Engineer: The target is an HTH araC/xylS-type domain-containing protein from Paenibacillus, or possibly one domain of it: MERQYRYFERIIAYMEGNYMKDLSLEQLCAEVSLSTTYVNHILKSCTHRTFIHVLNEIRIKKACEYLEDDRLKVREIAEKTGFRSSKYFIKIFKDMQGVTPGQYKR

The starting antibody Fv, numbered sequentially along each chain, is: VH: QVQLVESGAEVKKPGSSVKVSCKASGGTFRRLVISWVRQAPGQGPEWMGGILPRADAAKYAPKFQGRVTITADDFAGTVYMELSSLRSEDTAMYYCAKSLSGSRFYDFDVWGKGTTVTVSS VL: QSVLTQPPSVSAAPGQKVTISCSGSSSNSGYGIQSWYQQLPGTAPKLLIYDLFKRPSGIPDRFSGSKSGTSATLGITGLQTGDEADYYCGTYDSGVNKYTVFGGGTKLTVL

In silico complex, binder last:
């Protein structure tokens, strides 16, 4: 339990330092030297979320910080936070924030 | 640093309405996310609703839907909460609170000191 | 709305460690219990822990959060008389109307 939670903190720290990249579960597992099965178990046990859901939550929180800068366009923020497309970014952002990125920015 | 100040205490009769204000200062008002949280004597806090002033987008807890209205005045830097059809059970301390950036209606890092609304006959 | 269950009170001596538990009724949410608040007598609640284990600036590391299954735990080490307060856990669920539901609270007495 305490050992598992320590690994969870390392997993989250790595994801928060690398959310902007095309980060895969395999890359995460290699970095923390844990199996895919064990990483998935830790994420389910501690968050009840999948890897991609946790990654998207981190990305959206960072996007909110970027949206406070009036100079950055929505497409640029999607790119800076590691989303592959603006359409997907807008969908996930609205799901998590309840408003579009455009509404949040204004 | 963001600071939040609620309007003064109110004493109201059952069936009337109350409107409480929350003046925000020390930050960019349009980028704040402001919630109203009440706490009856001896009870835990209870989220009533909140607003994203930038989008004029208010949301309400199901318990208060239809009785509460939350609005924002960007020019005044102020959020208002109006609670109608008051009952004695609405007697409580009412707080406005600000969420951390990116934490829509959770993770309230700045709170006002609160204002008491007393409903008595 | 989710019901959060906390023990009504806990106590410990200065310098000791105490834990406060919080359990929720939401079976499918890994983020069901995400935050902890301290409320000193006569004051507004103060955010201690968010995102399960993170501390806002100014919160000392003797306050810690963790989770096991559907239960969350606030740990406080090196207890001080100034820690005597009510403590509330908070949850949120995913969806369009994400908002906080608070626990009923735990009164910490430092003897």
């Amino acid at each position: 339990m305490e050992r598992q939670y320590r690994y969870f903190e390392r997993i989250i720290a790595y994801m928060e330092g690398n959310y902007m990249k095309d980060l895969s579960l395999e890359q995460l597992c290699a970095e923390v030297s844990l199996s895919t099965t064990y990483v998935n178990h830790i994420l389910k046990s501690c968050t009840h979320r999948t890897f991609i859901h946790v990654l998207n939550e981190i990305r959206i929180k960072k996007a909110c910080e970027y949206l406070e800068d009036d100079r950055l366009k929505v497409r640029e923020i999607a790119e800076k936070t590691g989303f592959r497309s603006s359409k997907y970014f807008i969908k996930i952002f609205k799901d998590m924030q309840g408003v579009t990125p455009g509404q949040y920015k204004r | 640093q963001v600071q939040l100040v609620e309007s003064g205490a109110e004493v109201k009769k059952p069936g009337s309405s109350v409107k409480v204000s929350c003046k925000a200062s020390g930050g960019t008002f349009r980028r704040l996310v402001i919630s109203w949280v009440r706490q009856a004597p001896g009870q835990g806090p209870e989220w009533m609703g909140g607003i994203l002033p930038r989008a004029d987008a208010a949301k309400y807890a199901p318990k208060f839907q239809g009785r509460v209205t939350i609005t924002a005045d960007d020019f005044a830097g102020t959020v208002y909460m109006e609670l109608s059809s008051l009952r004695s059970e609405d007697t409580a301390m009412y707080y406005c609170a600000k969420s951390l950036s990116g934490s829509r209606f959770y993770d309230f890092d700045v709170w006002g000191k609160g204002t008491t609304v007393t409903v008595s006959s | 709305q989710s019901v959060l269950t906390q023990p009504p009170s806990v106590s410990a001596a200065p310098g000791q460690k105490v834990t406060i538990s919080c359990s929720g009724s939401s079976s499918n949410s890994g983020y069901g219990i995400q935050s902890w608040y301290q409320q000193l007598p006569g004051t507004a609640p103060k955010l201690l822990i968010y995102d399960l284990f993170k501390r806002p600036s100014g919160i000392p590391d003797r306050f810690s959060g963790s989770k096991s299954g559907t239960s969350a735990t606030l740990g406080i080490t090196g207890l001080q008389t100034g820690d005597e307060a009510d403590y509330y856990c908070g949850t949120y669920d995913s969806g369009v109307n994400k908002y906080t539901v608070f626990g009923g609270g735990t009164k910490l007495t430092v003897l």

Analyst: All structures and binding effects here are computed predictions, not laboratory measurements.

Engineer: What about F to Y at light-chain position 53, in CDR-L2? The phenylalanine rests against target Y5, F8 and I12.

Analyst: The mutation is expected to reduce affinity, and the model finds no reliable pose. That patch is largely hydrophobic, so it may be a poor place to bury a hydroxyl. F53 stays.

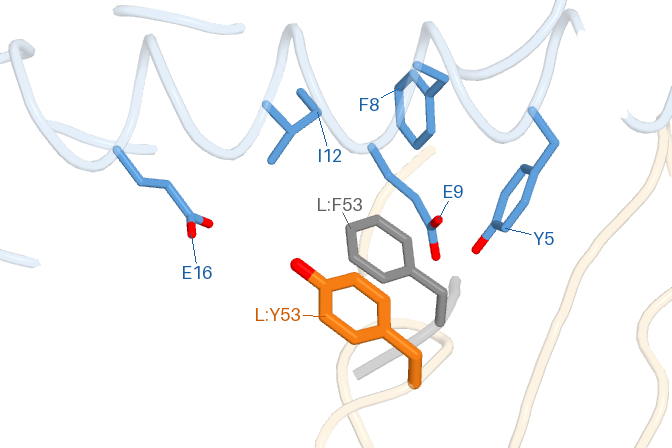
Light-chain F to Y at position 53 near target Y5, F8 and I12, with the old side chain gray, the new one orange and target residues blue. Here and below, any dashes link polar atoms that lie close in one sampled model; the text follows the consensus of the predictions, so the two can differ.

Engineer: And V to R at light-chain position 96, a CDR-L3 residue with no stable target contact?

Analyst: It is predicted to be neutral. Arginine finds no partner either. Elsewhere, heavy-chain D107 gains a salt bridge to target K61, while heavy-chain R54 loses its hydrogen bond to the target Y104 backbone. The valine is kept.

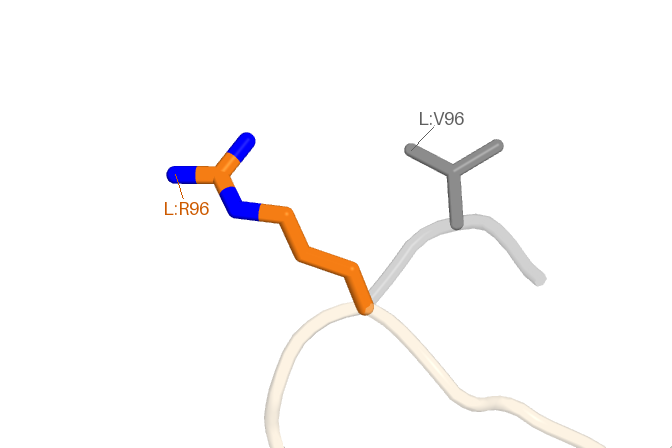
Light-chain V to R at position 96, with the old binder overlaid on the new pose and no target residue in range.

Engineer: Take S to W at heavy-chain position 101 with L to I at light-chain position 52. The CDR-H3 serine grazes target K61, C64, E65, E68 and Y104; the CDR-L2 leucine lies against target F8.

Analyst: This variant is far less likely to bind, by the model, and has no dependable pose. Tryptophan's bulk or isoleucine's branching could disturb the fit, but this step cannot separate them. Both are dropped.

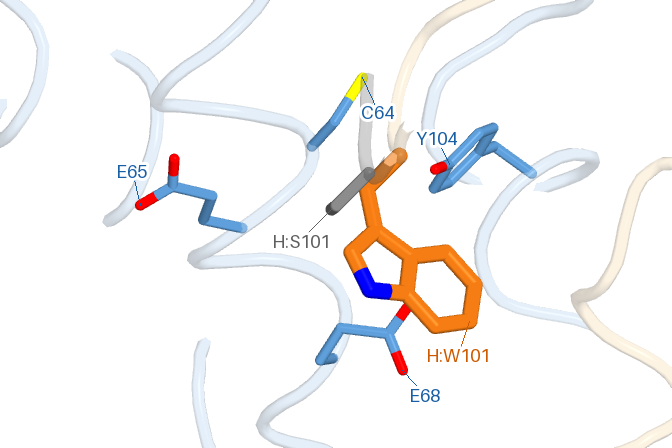
Heavy-chain S to W at position 101, near target C64, E65, E68 and Y104.

Engineer: What of two light-chain mutations, L to P at position 52 and F to Y at position 53? Leucine meets target F8, and phenylalanine meets Y5, F8 and I12.

Analyst: The pair is predicted to be strongly deleterious, with no trustworthy placement. It fares worse than the tyrosine alone, suggesting that proline adds harm, perhaps by constraining the loop and removing leucine's packing. Neither is kept.

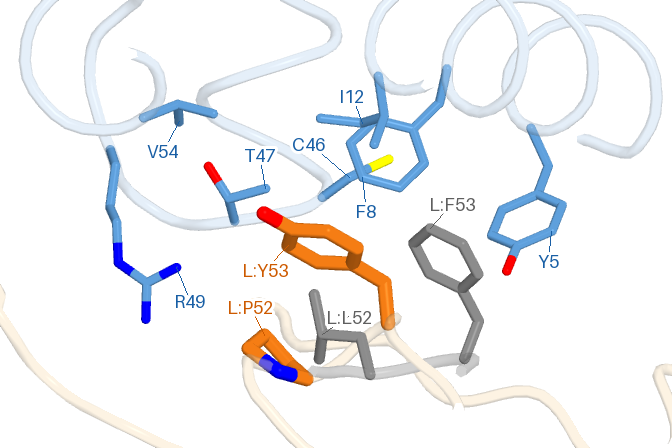
Light-chain L to P at position 52 and F to Y at position 53, near target Y5, F8, I12 and C46.

Engineer: How does S to D at heavy-chain position 103 fare? This CDR-H3 serine just brushes target K61.

Analyst: It is expected to reduce affinity sharply, and the pose becomes uncertain. A nearby lysine does not guarantee a salt bridge; the carboxylate may lose its water without reaching a partner. Serine stays.

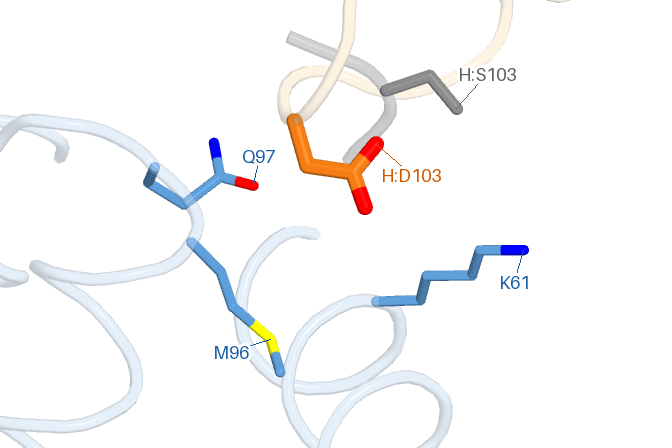
Heavy-chain S to D at position 103, near target K61, M96 and Q97.

Engineer: Consider heavy-chain R to K at position 54 with R to E at position 104. R54, in CDR-H2, lies along target Q103, Y104 and R106 and hydrogen-bonds to the Y104 backbone. R104, in CDR-H3, hydrogen-bonds to the target Q97 backbone.

Analyst: By the model, the variant is much less likely to bind, and no clear pose emerges. Lysine lacks arginine's broad guanidinium group, and glutamate cannot donate to a backbone carbonyl. Either could matter, and both are discarded.

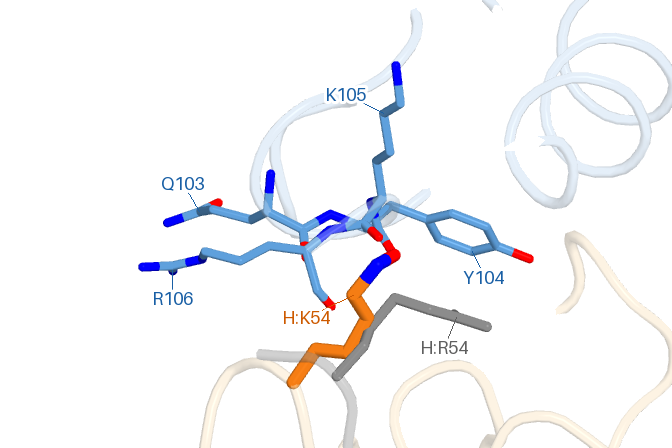
Heavy-chain R to K at position 54, near target Q103, Y104, K105 and R106.

Engineer: What about Y to D at light-chain position 31, in CDR-L1? The tyrosine only skims target T47 and R49.

Analyst: This is predicted to be beneficial, and D31 enters the working design. It lightly touches target T47, H48 and R49, while heavy-chain R54 loses its packing and hydrogen bond with target Y104. A small acid may suit the surroundings of R49, but no salt bridge appears, so the contacts leave the gain largely unexplained.

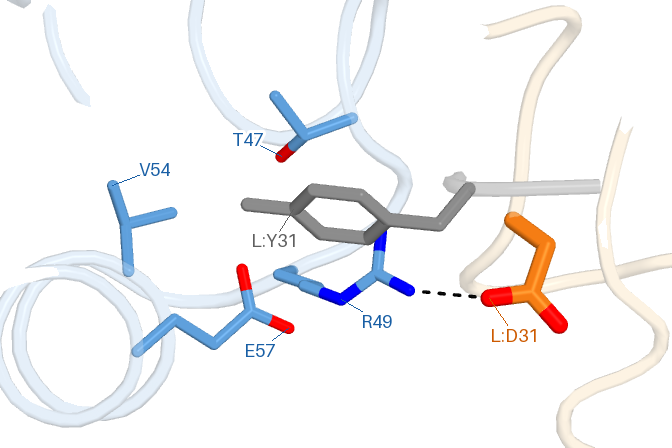
Light-chain Y to D at position 31, near target T47, R49, V54 and E57.

Engineer: And A to Y at heavy-chain position 57? This CDR-H2 alanine has no lasting contact with the target.

Analyst: A large reduction in affinity is expected, with no reliable pose. Target contacts don't explain it, though the ring might crowd the antibody's own loops. Alanine remains.

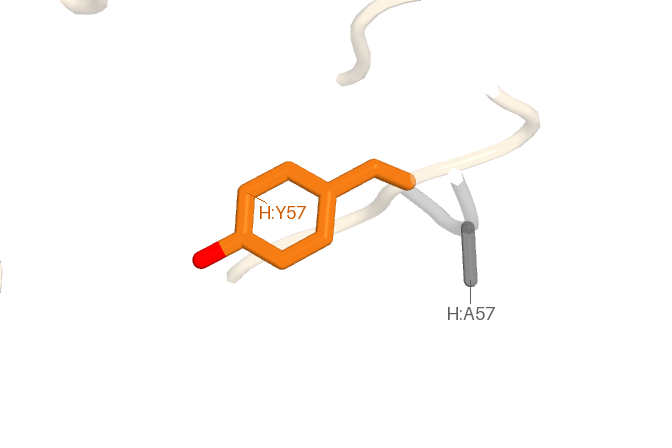
Heavy-chain A to Y at position 57, with no target residue close enough to show.

Engineer: What happens with Y to L at heavy-chain position 106, in CDR-H3? The tyrosine makes glancing contact with target K61.

Analyst: The prediction is strongly deleterious, so tyrosine stays. Leucine makes no stable contact. Heavy-chain R31 gains a hydrogen bond to the target Y104 backbone, but heavy-chain R54 loses one to the target R106 backbone, and heavy-chain R104 leaves target Q97. The aromatic ring may help hold the loop in shape.

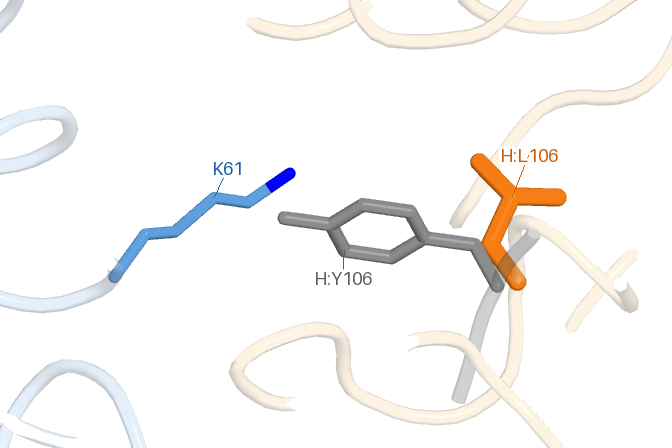
Heavy-chain Y to L at position 106, beside target K61.

Engineer: Next is R to Q at heavy-chain position 30, in CDR-H1. The arginine forms a salt bridge with target D70, hydrogen-bonds to the K105 and R106 backbones, and leans on R106.

Analyst: The model makes this variant less likely to bind. Glutamine holds none of those contacts, probably because it is shorter and uncharged. R30 is retained.

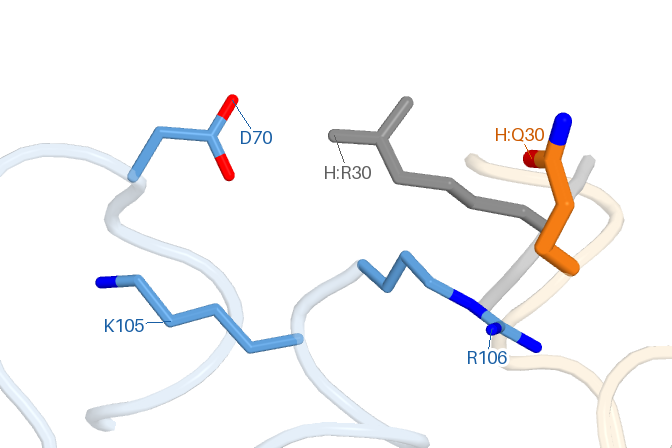
Heavy-chain R to Q at position 30, near target D70, K105 and R106.

Engineer: What about R to I at heavy-chain position 104 with G to Y at light-chain position 95? The arginine now rests on target Q97; the CDR-L3 glycine has no regular contact.

Analyst: Together they are expected to enhance affinity, and both join the working design. I104 still meets target Q97, while Y95 packs against target H48, R49 and H53 and hydrogen-bonds to H53.

The pose shifts. Heavy-chain R31 swaps its salt bridge from target D70 to E68 and gains packing and a backbone hydrogen bond at target Y104. Heavy-chain R54 loses its bond to the target R106 backbone, and light-chain D51 its salt bridge to target K61. Tyrosine's added surface is a plausible contributor, but neither mutation is tested alone.

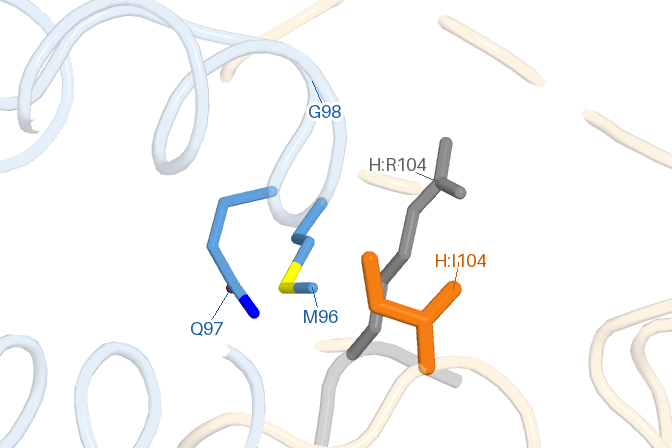
Heavy-chain R to I at position 104, near target M96, Q97 and G98.

Engineer: Suppose we combine R to K at heavy-chain position 31 with L to I at light-chain position 52. The CDR-H1 arginine contacts target E68, Y104 and K105, salt-bridging the first and hydrogen-bonding to the backbones of the others. The leucine sits against target Y5, F8 and C46.

Analyst: Binding is far less likely, by the model, and the pose is unresolved. Lysine keeps the charge but may not bridge so many partners; isoleucine may fit less well. The blame cannot be divided, and neither is adopted.

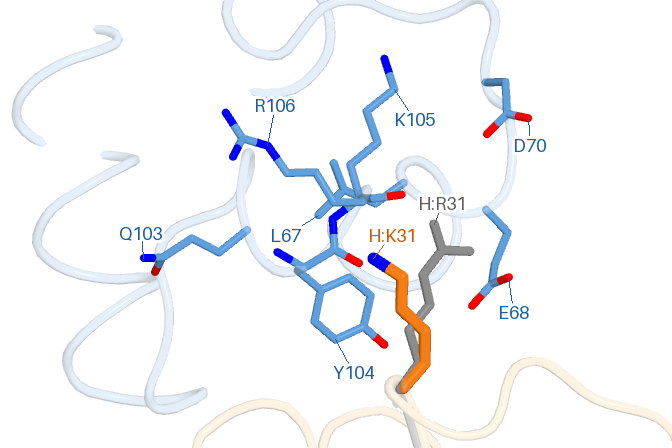
Heavy-chain R to K at position 31, overlaid on the earlier design's pose, near target E68, D70, Y104 and K105.

Engineer: And S to T at light-chain position 29, a CDR-L1 residue without a stable target contact?

Analyst: It is predicted to be beneficial and becomes part of the working design. Threonine has no stable contact either, so the interface offers no direct explanation. Its extra methyl group might steady the loop.

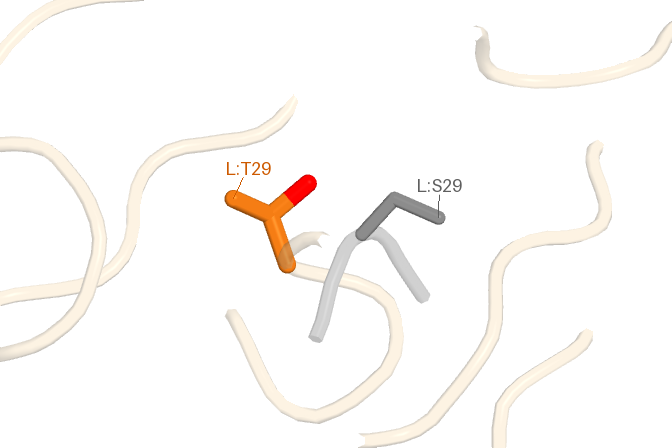
Light-chain S to T at position 29, with no target residue in range.

Engineer: What about its neighbor, G to D at light-chain position 30? The glycine currently has no persistent target contact.

Analyst: Affinity is expected to fall steeply, so glycine stays. Aspartate finds no partner. Although light-chain L52 gains packing on target Y5, light-chain D31 loses a backbone-to-backbone hydrogen bond with target H48, and light-chain I33 leaves target T47. Glycine may permit the loop shape those contacts need.

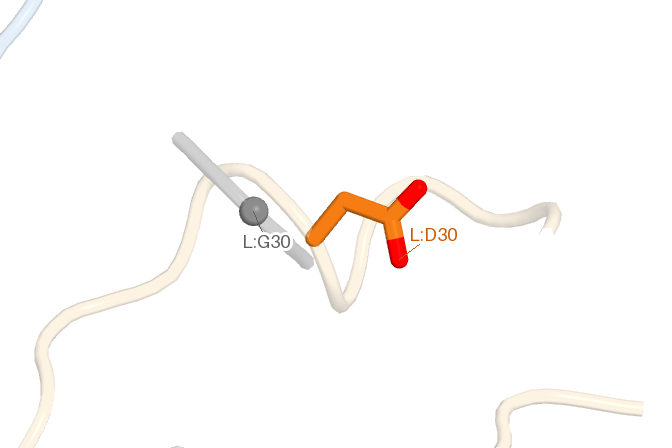
Light-chain G to D at position 30, with no target residue close enough to show.

Engineer: How does S to W at heavy-chain position 101 do alone? The serine now grazes target C64 and Y104.

Analyst: It is predicted to be strongly deleterious and is set aside. Tryptophan only skims target E68 and Y104. Heavy-chain R31 gains a salt bridge to target D70 and light-chain S94 a hydrogen bond to target H53, but light-chain D31 loses its backbone bond to target H48. The ring may displace the antibody rather than fill a pocket.

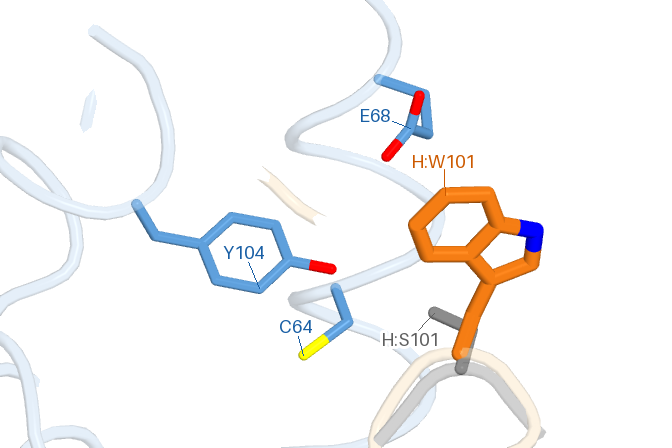
Heavy-chain S to W at position 101, near target C64, E68 and Y104.

Engineer: And S to W at heavy-chain position 101 together with G to D at light-chain position 30? The serine lightly meets target C64 and Y104, and the glycine has no firm contact.

Analyst: This is expected to reduce affinity greatly, with no credible pose. Each is unfavorable alone in the predictions, and neither rescues the other. The working design stands.

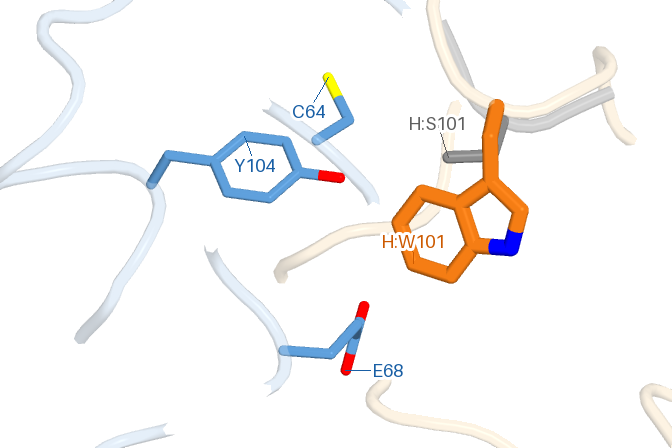
Heavy-chain S to W at position 101 in the double mutant, near target C64, E68 and Y104.

Engineer: Which design comes out best?

Analyst: The one carrying light-chain T29, D31 and Y95 and heavy-chain I104. By the model, it is far more likely to bind than the start, with a confidently predicted interface. Its sequence is: VH: QVQLVESGAEVKKPGSSVKVSCKASGGTFRRLVISWVRQAPGQGPEWMGGILPRADAAKYAPKFQGRVTITADDFAGTVYMELSSLRSEDTAMYYCAKSLSGSIFYDFDVWGKGTTVTVSS VL: QSVLTQPPSVSAAPGQKVTISCSGSSSNTGDGIQSWYQQLPGTAPKLLIYDLFKRPSGIPDRFSGSKSGTSATLGITGLQTGDEADYYCGTYDSYVNKYTVFGGGTKLTVL

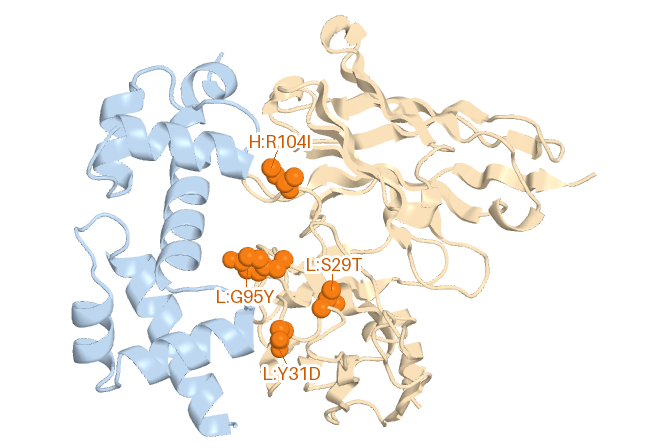
The final complex, with the target pale blue, the antibody pale orange and side chains differing from the start as orange spheres.

Engineer: What does this target want from a binder?

Analyst: The predictions favor hydrophobic light-chain L52 and F53 against target F8 and I12, with light-chain K54 pairing with target E16. Around target H48 and H53, they favor a small acid at light-chain 31 and, as part of a paired change, tyrosine at 95.

On the heavy chain, they favor arginines at 30, 31 and 54, reaching target E68, Q97 and the backbone from Q103 to K105, though only R30 is tested alone. S103 and Y106 hydrogen-bond to target K61, and I104 packs on target Q97.

They disfavor tyrosine at light-chain 53, bulky rings at heavy-chain 57 and 101, leucine at heavy-chain 106, and aspartate at heavy-chain 103 or light-chain 30. Residues that hardly touch the target can still matter greatly to predicted binding.